# Designing a minibinder against a CinA family protein

The target is a CinA family protein from Proteocatella.

Target sequence: MENANIKIVEMLKKRGMTLAIAESLTGGLVSSAICGVPGASEVLLEGVVSYTDESKITRLGVRRETLEIHTSVSSQTAAEMAEGVRKNLGADIGISTTGVAGPGEADENGNPRGLVYVGLSSGNETSVSRHMFDGTRNAIREQAKDICLERLYEILYEKERKNND

Starting binder: MKTSFEKEAEKLIEKFAKYVEKNPLNLDEAFEIQAEFGDEFYRELKAAGLEVEQVSVELRRRKDEEGKYSLKVTVRFRDKDGNEVEVEIEQ

The predicted pose of the binder on its target:
């Protein structure tokens, strides 16, 4: 979606809503896309790059048991990352992503390259989408960023549509 | 008129929907099945020679006022030509 980041910031500002972002494989690409929009400081409360299991635990409140049972690349971890980053500063929406970018065919836990989860927490709902992407390491990171922006746009568009009779 | 992609994707979705309808899922089971079916769907579409761009299995969980969870599952297939099949299953 072209200019999704601009539309996301505009929708958040219009509704008086705030956003928090938790990233792993994307390394800040999602936060950077949002920060690149003038006015982003009004809506983005924080972006966290939780690149290690300990960072996910200490910064996002991901449960150690979740990481041990399901690994950092899982629906359960993505859900907890999104809920955790949202809770940290009381954002209205929390979004997360975790996955395997490569260059190897899999991580040390056997999760294949290109496997990406996106978690999203808003209102009384948490969702997790699971994706399999092809490509080089950076192509996968870019695709993960694009899906995060798409998911943000979709949930904001749904909220706007419901409020516009 | 349906493409080969749409026909194959719909067959896979129907199999998944029947399974979910017969087997009410708790959250942990839903996450496990998300991974298993996501992987199976991707492999089967690729094996059929289809140019798959994306297979997405989304779980939405919602907590009601009494603290009880409900689940909604959305499955989406997209090919490189932009053809898309999407089905939503609620429990």
């Amino acid at each position: 979606m072209e200019n999704a980041n601009i539309k996301i910031v505009e929708m958040l500002k219009k509704r008086g809503m705030t956003l928090a972002i938790a990233e792993s494989l994307t390394g800040g690409l999602v936060s950077s896309a949002i920060c690149g929009v003038p006015g982003a400081s009004e809506v983005l409360l924080e972006g966290v790059v939780s690149y290690t299991d300990e960072s996910k635990i200490t910064r996002l409140g991901v449960r150690r048991e979740t990481l041990e049972i399901h690994t950092s690349v899982s629906s359960q971890t993505a859900a907890e990352m999104a809920e955790g980053v949202r809770k940290n500063l009381g954002a209205d929406i929390g979004i997360s992503t975790t996955g395997v970018a490569g260059p190897g065919e899999a991580d040390e836990n056997g999760n294949p390259r290109g496997l990406v989860y996106v978690g999203l927490s808003s209102g009384n709902e948490t969702s997790v989408s699971r994706h399999m992407f092809d490509g080089t390491r950076n192509a996968i990171r870019e695709q993960a960023k694009d899906i995060c922006l798409e998911r943000l746009y979709e949930i904001l568009y749904e909220k706007e549509r419901k409020n516009n009779d | 008129m349906k493409t080969s992609f749409e026909k194959e994707a719909e067959k896979l979705i129907e199999k998944f929907a029947k399974y979910v309808e017969k087997n009410p899922l708790n959250l942990d089971e839903a996450f496990e099945i998300q991974a298993e079916f996501g992987d199976e769907f991707y492999r089967e579409l690729k094996a059929a020679g289809l140019e798959v761009e994306q297979v997405s299995v989304e779980l939405r969980r919602r907590k009601d006022e009494e603290g009880k969870y409900s689940l909604k599952v959305t499955v989406r297939f997209r090919d490189k030509d932009g053809n898309e099949v999407e089905v939503e299953i609620e429990q």

Nothing here is measured experimentally; all structures and binding effects are computational predictions.

## 1. E58D

Q: Binder Glu58, on strand 1, hydrogen-bonds to target Ser127, touches Ser129 and forms a salt bridge with Arg151. What does shortening it with E58D do?

A: Predicted binding is about the same, so the starting design remains the running best. Asp58 loses Ser127 but keeps the other two partners, suggesting that the hydrogen bond is dispensable.

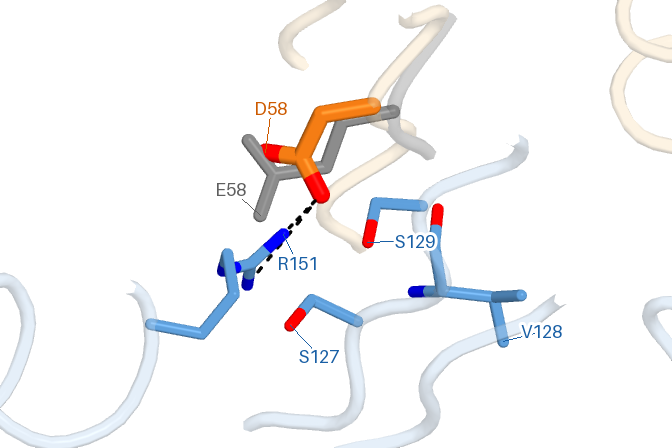
E58D, with the old side chain in gray, the new in orange, and target Ser127, Ser129 and Arg151 in blue. Each close-up shows one of several predicted models, with close polar atoms joined by dashes; only those that persist from model to model count as bonds in the text.

## 2. R61K

Q: Binder Arg61, on strand 1, has a salt bridge to target Glu83 and a backbone hydrogen bond to Thr126. How does R61K fare?

A: It underperforms in silico. No reliable bound structure emerges, so contacts cannot explain why this charge-preserving substitution loses.

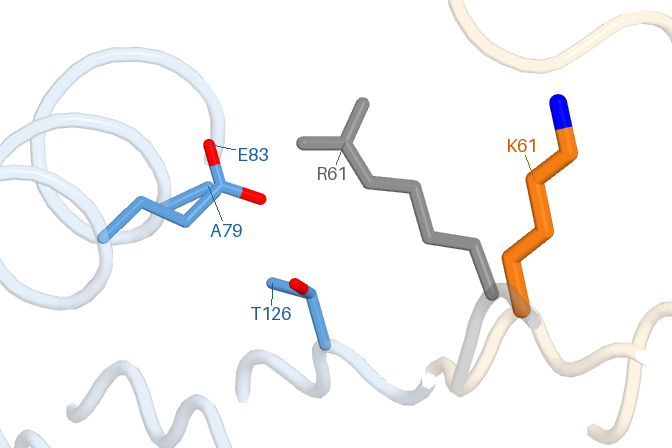
R61K beside target Ala79, Glu83 and Thr126.

## 3. L59E

Q: Binder Leu59, on strand 1, pairs its backbone with target Val128. What follows from L59E?

A: The candidate is predicted to bind far worse, and its placement on the target is uncertain. One possibility is that burying a charge near nonpolar Val128 disrupts the strand pairing.

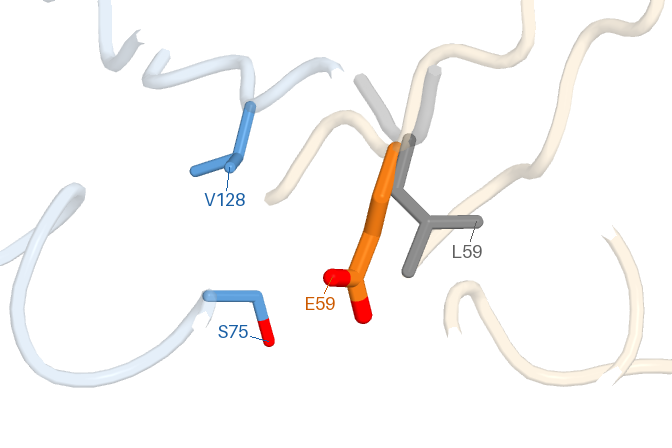
L59E beside target Ser75 and Val128.

## 4. S56A

Q: Binder Ser56, on strand 1, only grazes target Ser129, Arg130 and His131. Does removing its hydroxyl with S56A matter?

A: The prediction hardly moves. Ala56 still brushes Arg130 and His131, so the hydroxyl seems to contribute little in this design.

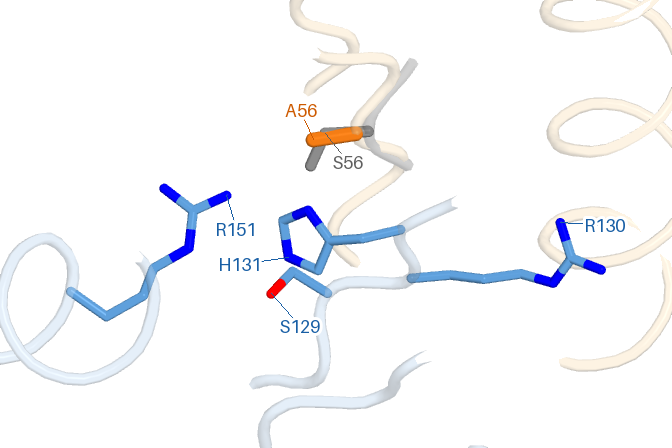
S56A near target Ser129, Arg130 and His131.

## 5. R78N

Q: Binder Arg78, on strand 2, forms a salt bridge with target Glu150. What happens with the neutral R78N?

A: The candidate ties with the running best in silico. Asn78 has no lasting target contact; the bridge may be worth little because water competes for both charges.

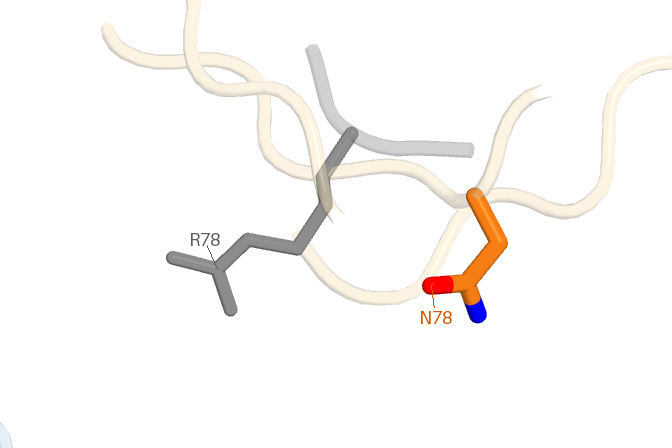
R78N, with the old binder overlaid on the new pose and no target residue close enough to draw.

## 6. F31M

Q: Binder Phe31, on helix 2, rests against target Ser75, Gln76 and Val128. What does F31M bring?

A: It is predicted to bind far better and becomes the running best. Met31 touches Ser75 and Gln76. Elsewhere, binder Glu53 and Val55 gain backbone hydrogen bonds to target Asp134 and Met132, and binder Gln54 meets target Phe133. Replacing the rigid ring with a flexible chain probably lets the binder settle and extend its strand pairing.

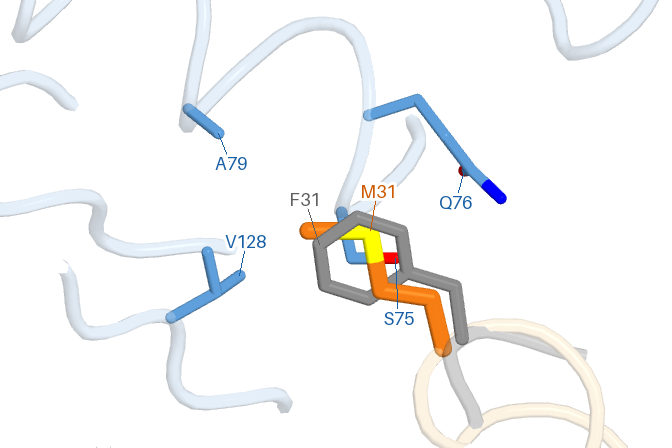
F31M beside target Ser75, Gln76 and Val128.

## 7. R61Q

Q: Binder Arg61 now bonds to the backbone of target Thr126 but has no bridge to Glu83. How does R61Q compare?

A: It outperforms the running best in silico and is carried forward. Gln61 keeps the backbone bond, and binder Arg62 is no longer close to target Lys162. Reduced repulsion might contribute, although that pair reappears later.

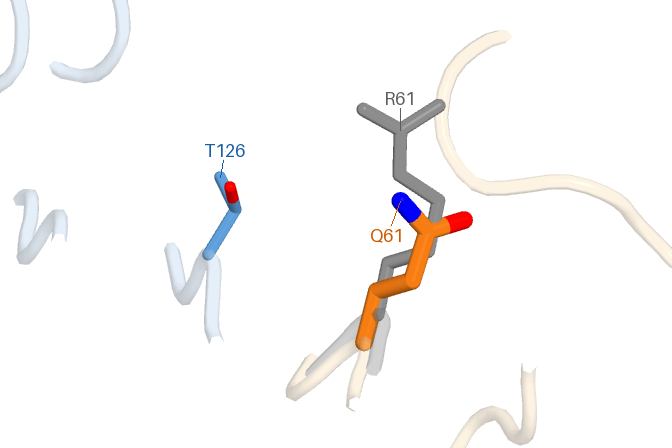
R61Q beside target Thr126.

## 8. Q54M

Q: Binder Gln54, on strand 1, lies against target Phe133. What does the more hydrophobic Q54M do?

A: It is expected to hurt greatly. Met54 only skims target Arg130, both recently gained backbone bonds vanish, and binder Tyr42 leaves target Met132. This end of the interface appears to come loose.

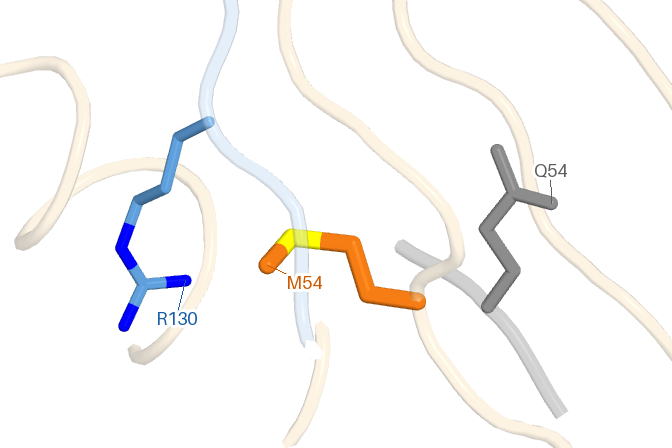
Q54M near target Arg130, with the old binder overlaid on the new pose.

## 9. S4P and A35K

Q: Binder Ser4, on helix 1, has no persistent target contact, while Ala35, on helix 2, just reaches target Tyr117 and Arg130. What about S4P with A35K?

A: The pair is expected to help, and both join the running best. Pro4 stays off the target and Lys35 remains marginal, so contacts do not explain the gain, and neither substitution can be credited alone.

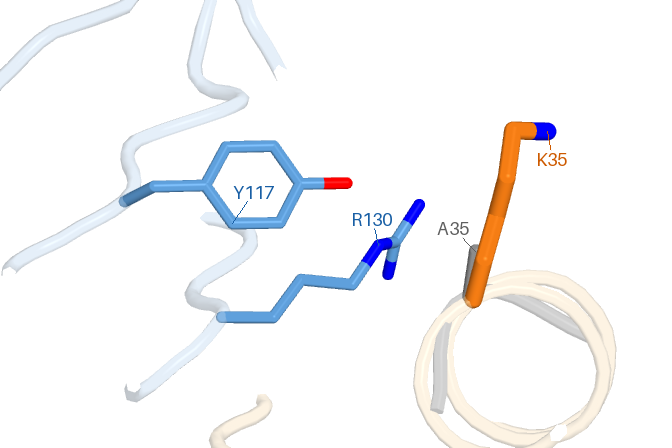
A35K near target Tyr117 and Arg130.

## 10. L27F and R76K

Q: Binder Leu27, on helix 2, touches target Thr126, and binder Arg76, on strand 2, bridges to target Glu150. How do L27F and R76K fare together?

A: Predicted binding stays level, and neither is kept. Phe27 reaches both Thr126 and target Val128, while Lys76 loses the bridge. The effects may cancel, or both may be small.

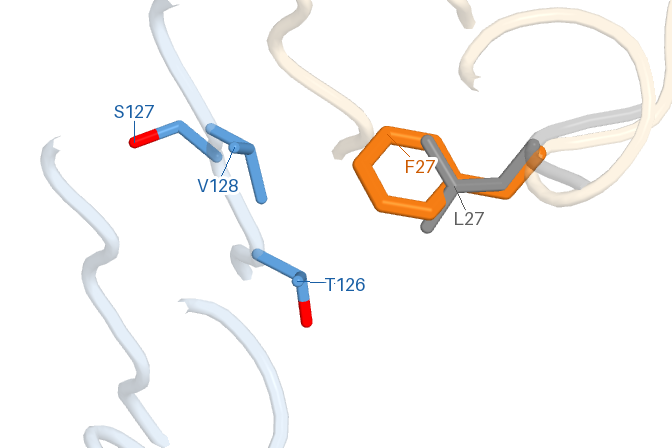
L27F beside target Thr126, Ser127 and Val128.

## 11. Q54M

Q: Binder Gln54 still contacts target Phe133. What does Q54M do with Pro4 and Lys35 present?

A: The candidate is predicted to bind worse. This time Met54 stays against Phe133, leaving the loss unexplained by contacts.

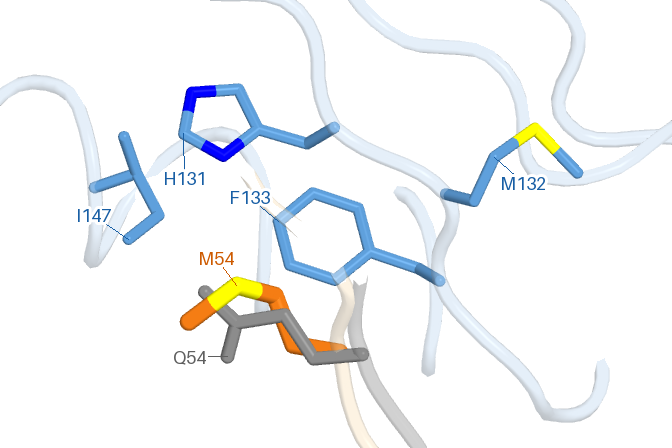
Q54M near target His131, Phe133 and Ile147.

## 12. E53Q and Q54M

Q: On strand 1, binder Glu53 pairs its backbone with target Asp134, beside the contact of Gln54 with Phe133. What if E53Q accompanies Q54M?

A: The candidate matches the running best in silico and is not adopted. Both contacts persist. Since Q54M alone underperforms, E53Q seems to compensate, perhaps by removing a negative charge near Asp134.

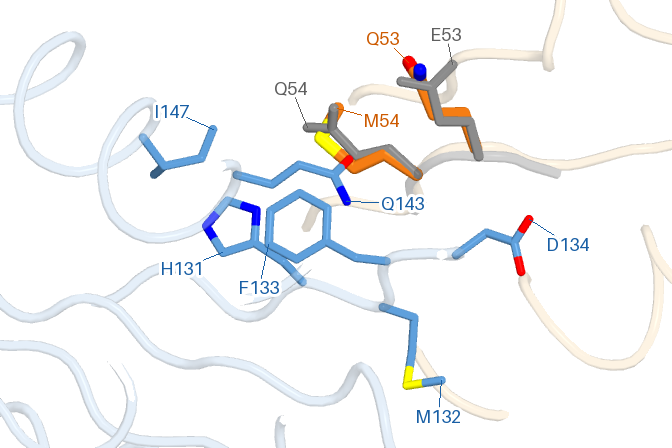
E53Q and Q54M near target Phe133 and Asp134.

## 13. E8L

Q: Binder Glu8, on helix 1, makes no regular contact with the target. What is the effect of E8L?

A: Little change in binding is expected. Leu8 also stays off the target, which probably explains the tie.

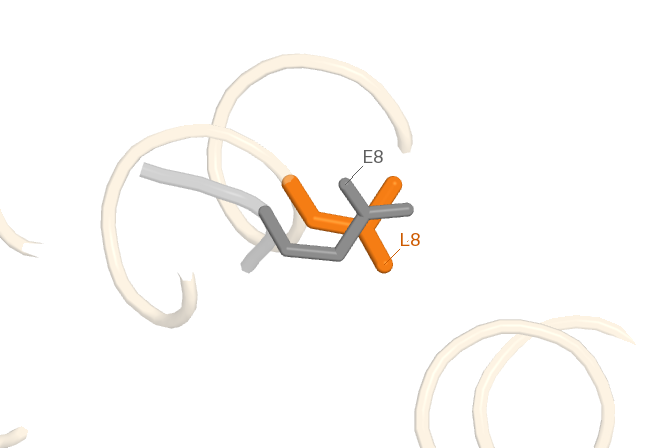
E8L, with no target residue close enough to draw.

## 14. D28E

Q: Binder Asp28, on helix 2, has no stable target partner. Does lengthening it with D28E matter?

A: The computed outcome is a draw, so Asp28 stays. Glu28 finds no partner either. Binder Met31 and Leu59 gain contact with target Val128, apparently to little effect.

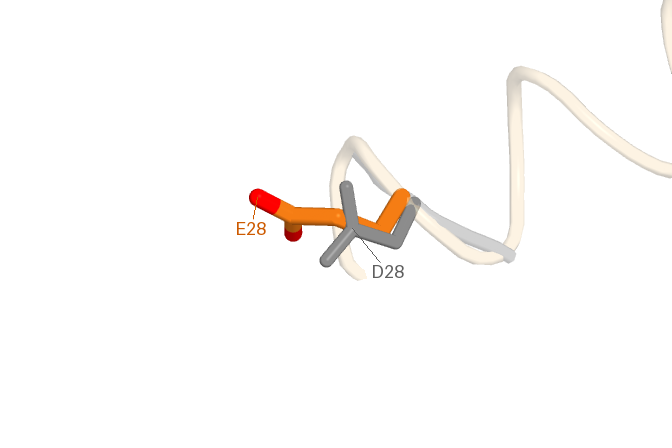
D28E, with no target residue within drawing range.

## 15. L27N

Q: Binder Leu27 sits against target Thr126. How does the polar L27N compare?

A: It underperforms in silico. Asn27 loses that contact, binder Glu53 loses its backbone bond to target Asp134, and binder Arg62 its bridge to target Glu158. A hydrophobic side chain here may steady the wider interface.

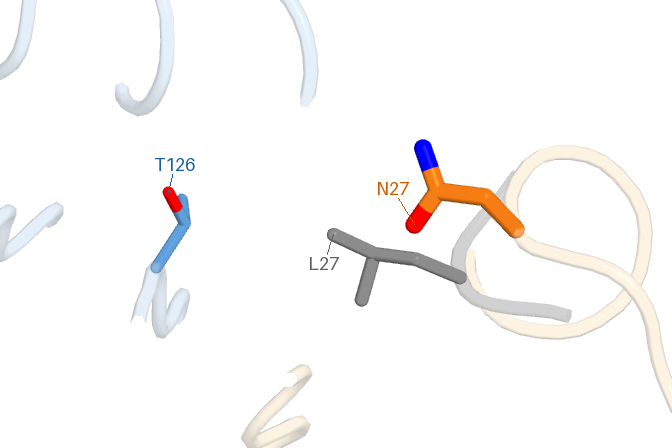
L27N near target Thr126.

## 16. V55Y and K63L

Q: On strand 1, binder Val55 and Lys63 pair their backbones with target Met132 and Asn124, respectively. What comes of V55Y with K63L?

A: This candidate is predicted to bind far worse. Both residues keep their backbone bonds and add packing against those partners, and Tyr55 hydrogen-bonds to target Arg130. However, binder Glu53, Ser56 and Arg76 lose their bonds to target Asp134, His131 and Glu150. The bulky tyrosine may displace the strand, but neither substitution is tested alone.

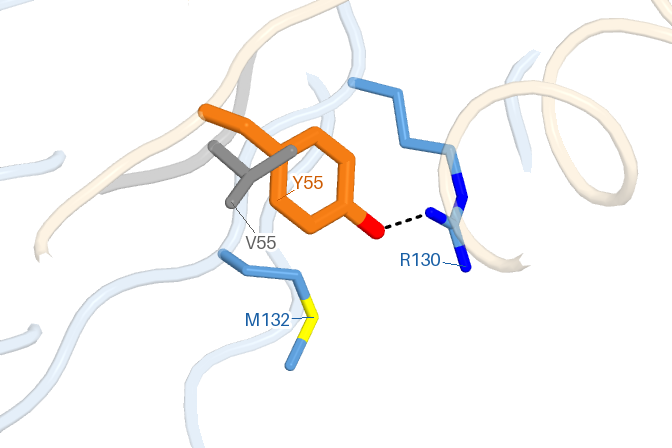
V55Y beside target Arg130 and Met132.

## What this target wants

The best design carries S4P, F31M, A35K and R61Q, and is predicted to bind far better than the start, with a confidently modelled interface.

Final sequence: MKTPFEKEAEKLIEKFAKYVEKNPLNLDEAMEIQKEFGDEFYRELKAAGLEVEQVSVELRQRKDEEGKYSLKVTVRFRDKDGNEVEVEIEQ

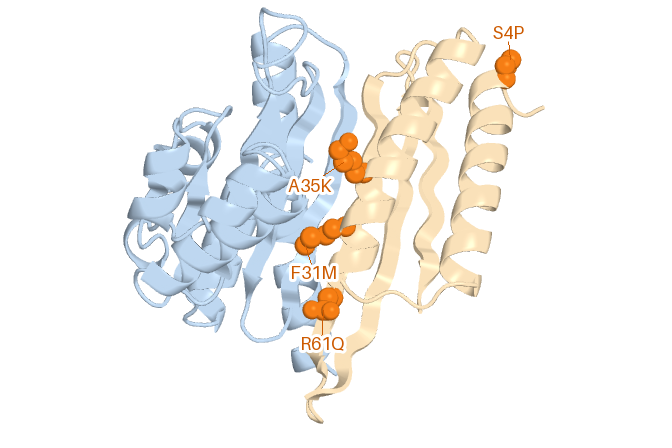
The final complex, with the target pale blue, the binder pale orange and the substituted side chains as orange spheres.

The predictions favor long backbone pairing, with binder positions 53, 55, 57, 59, 61 and 63 meeting target Asp134, Met132, Arg130, Val128, Thr126 and Asn124. Along this strand they favor glutamine at 54 and 61, leucine over glutamate at 59, and accept either acid at 58, facing target Arg151. Binder Arg60 and Arg62 complement target Glu125 and Glu158, though neither is varied.

On helix 2, the predictions favor flexible methionine at 31 and a hydrophobic residue at 27. Binder Gln34, Asp39 and Tyr42, also unvaried, engage target Ser75, Arg130 and Met132.

The computed results argue against L59E, R61K, L27N, Q54M alone, and V55Y with K63L. They favor keeping the whole strand paired over adding local side-chain contacts.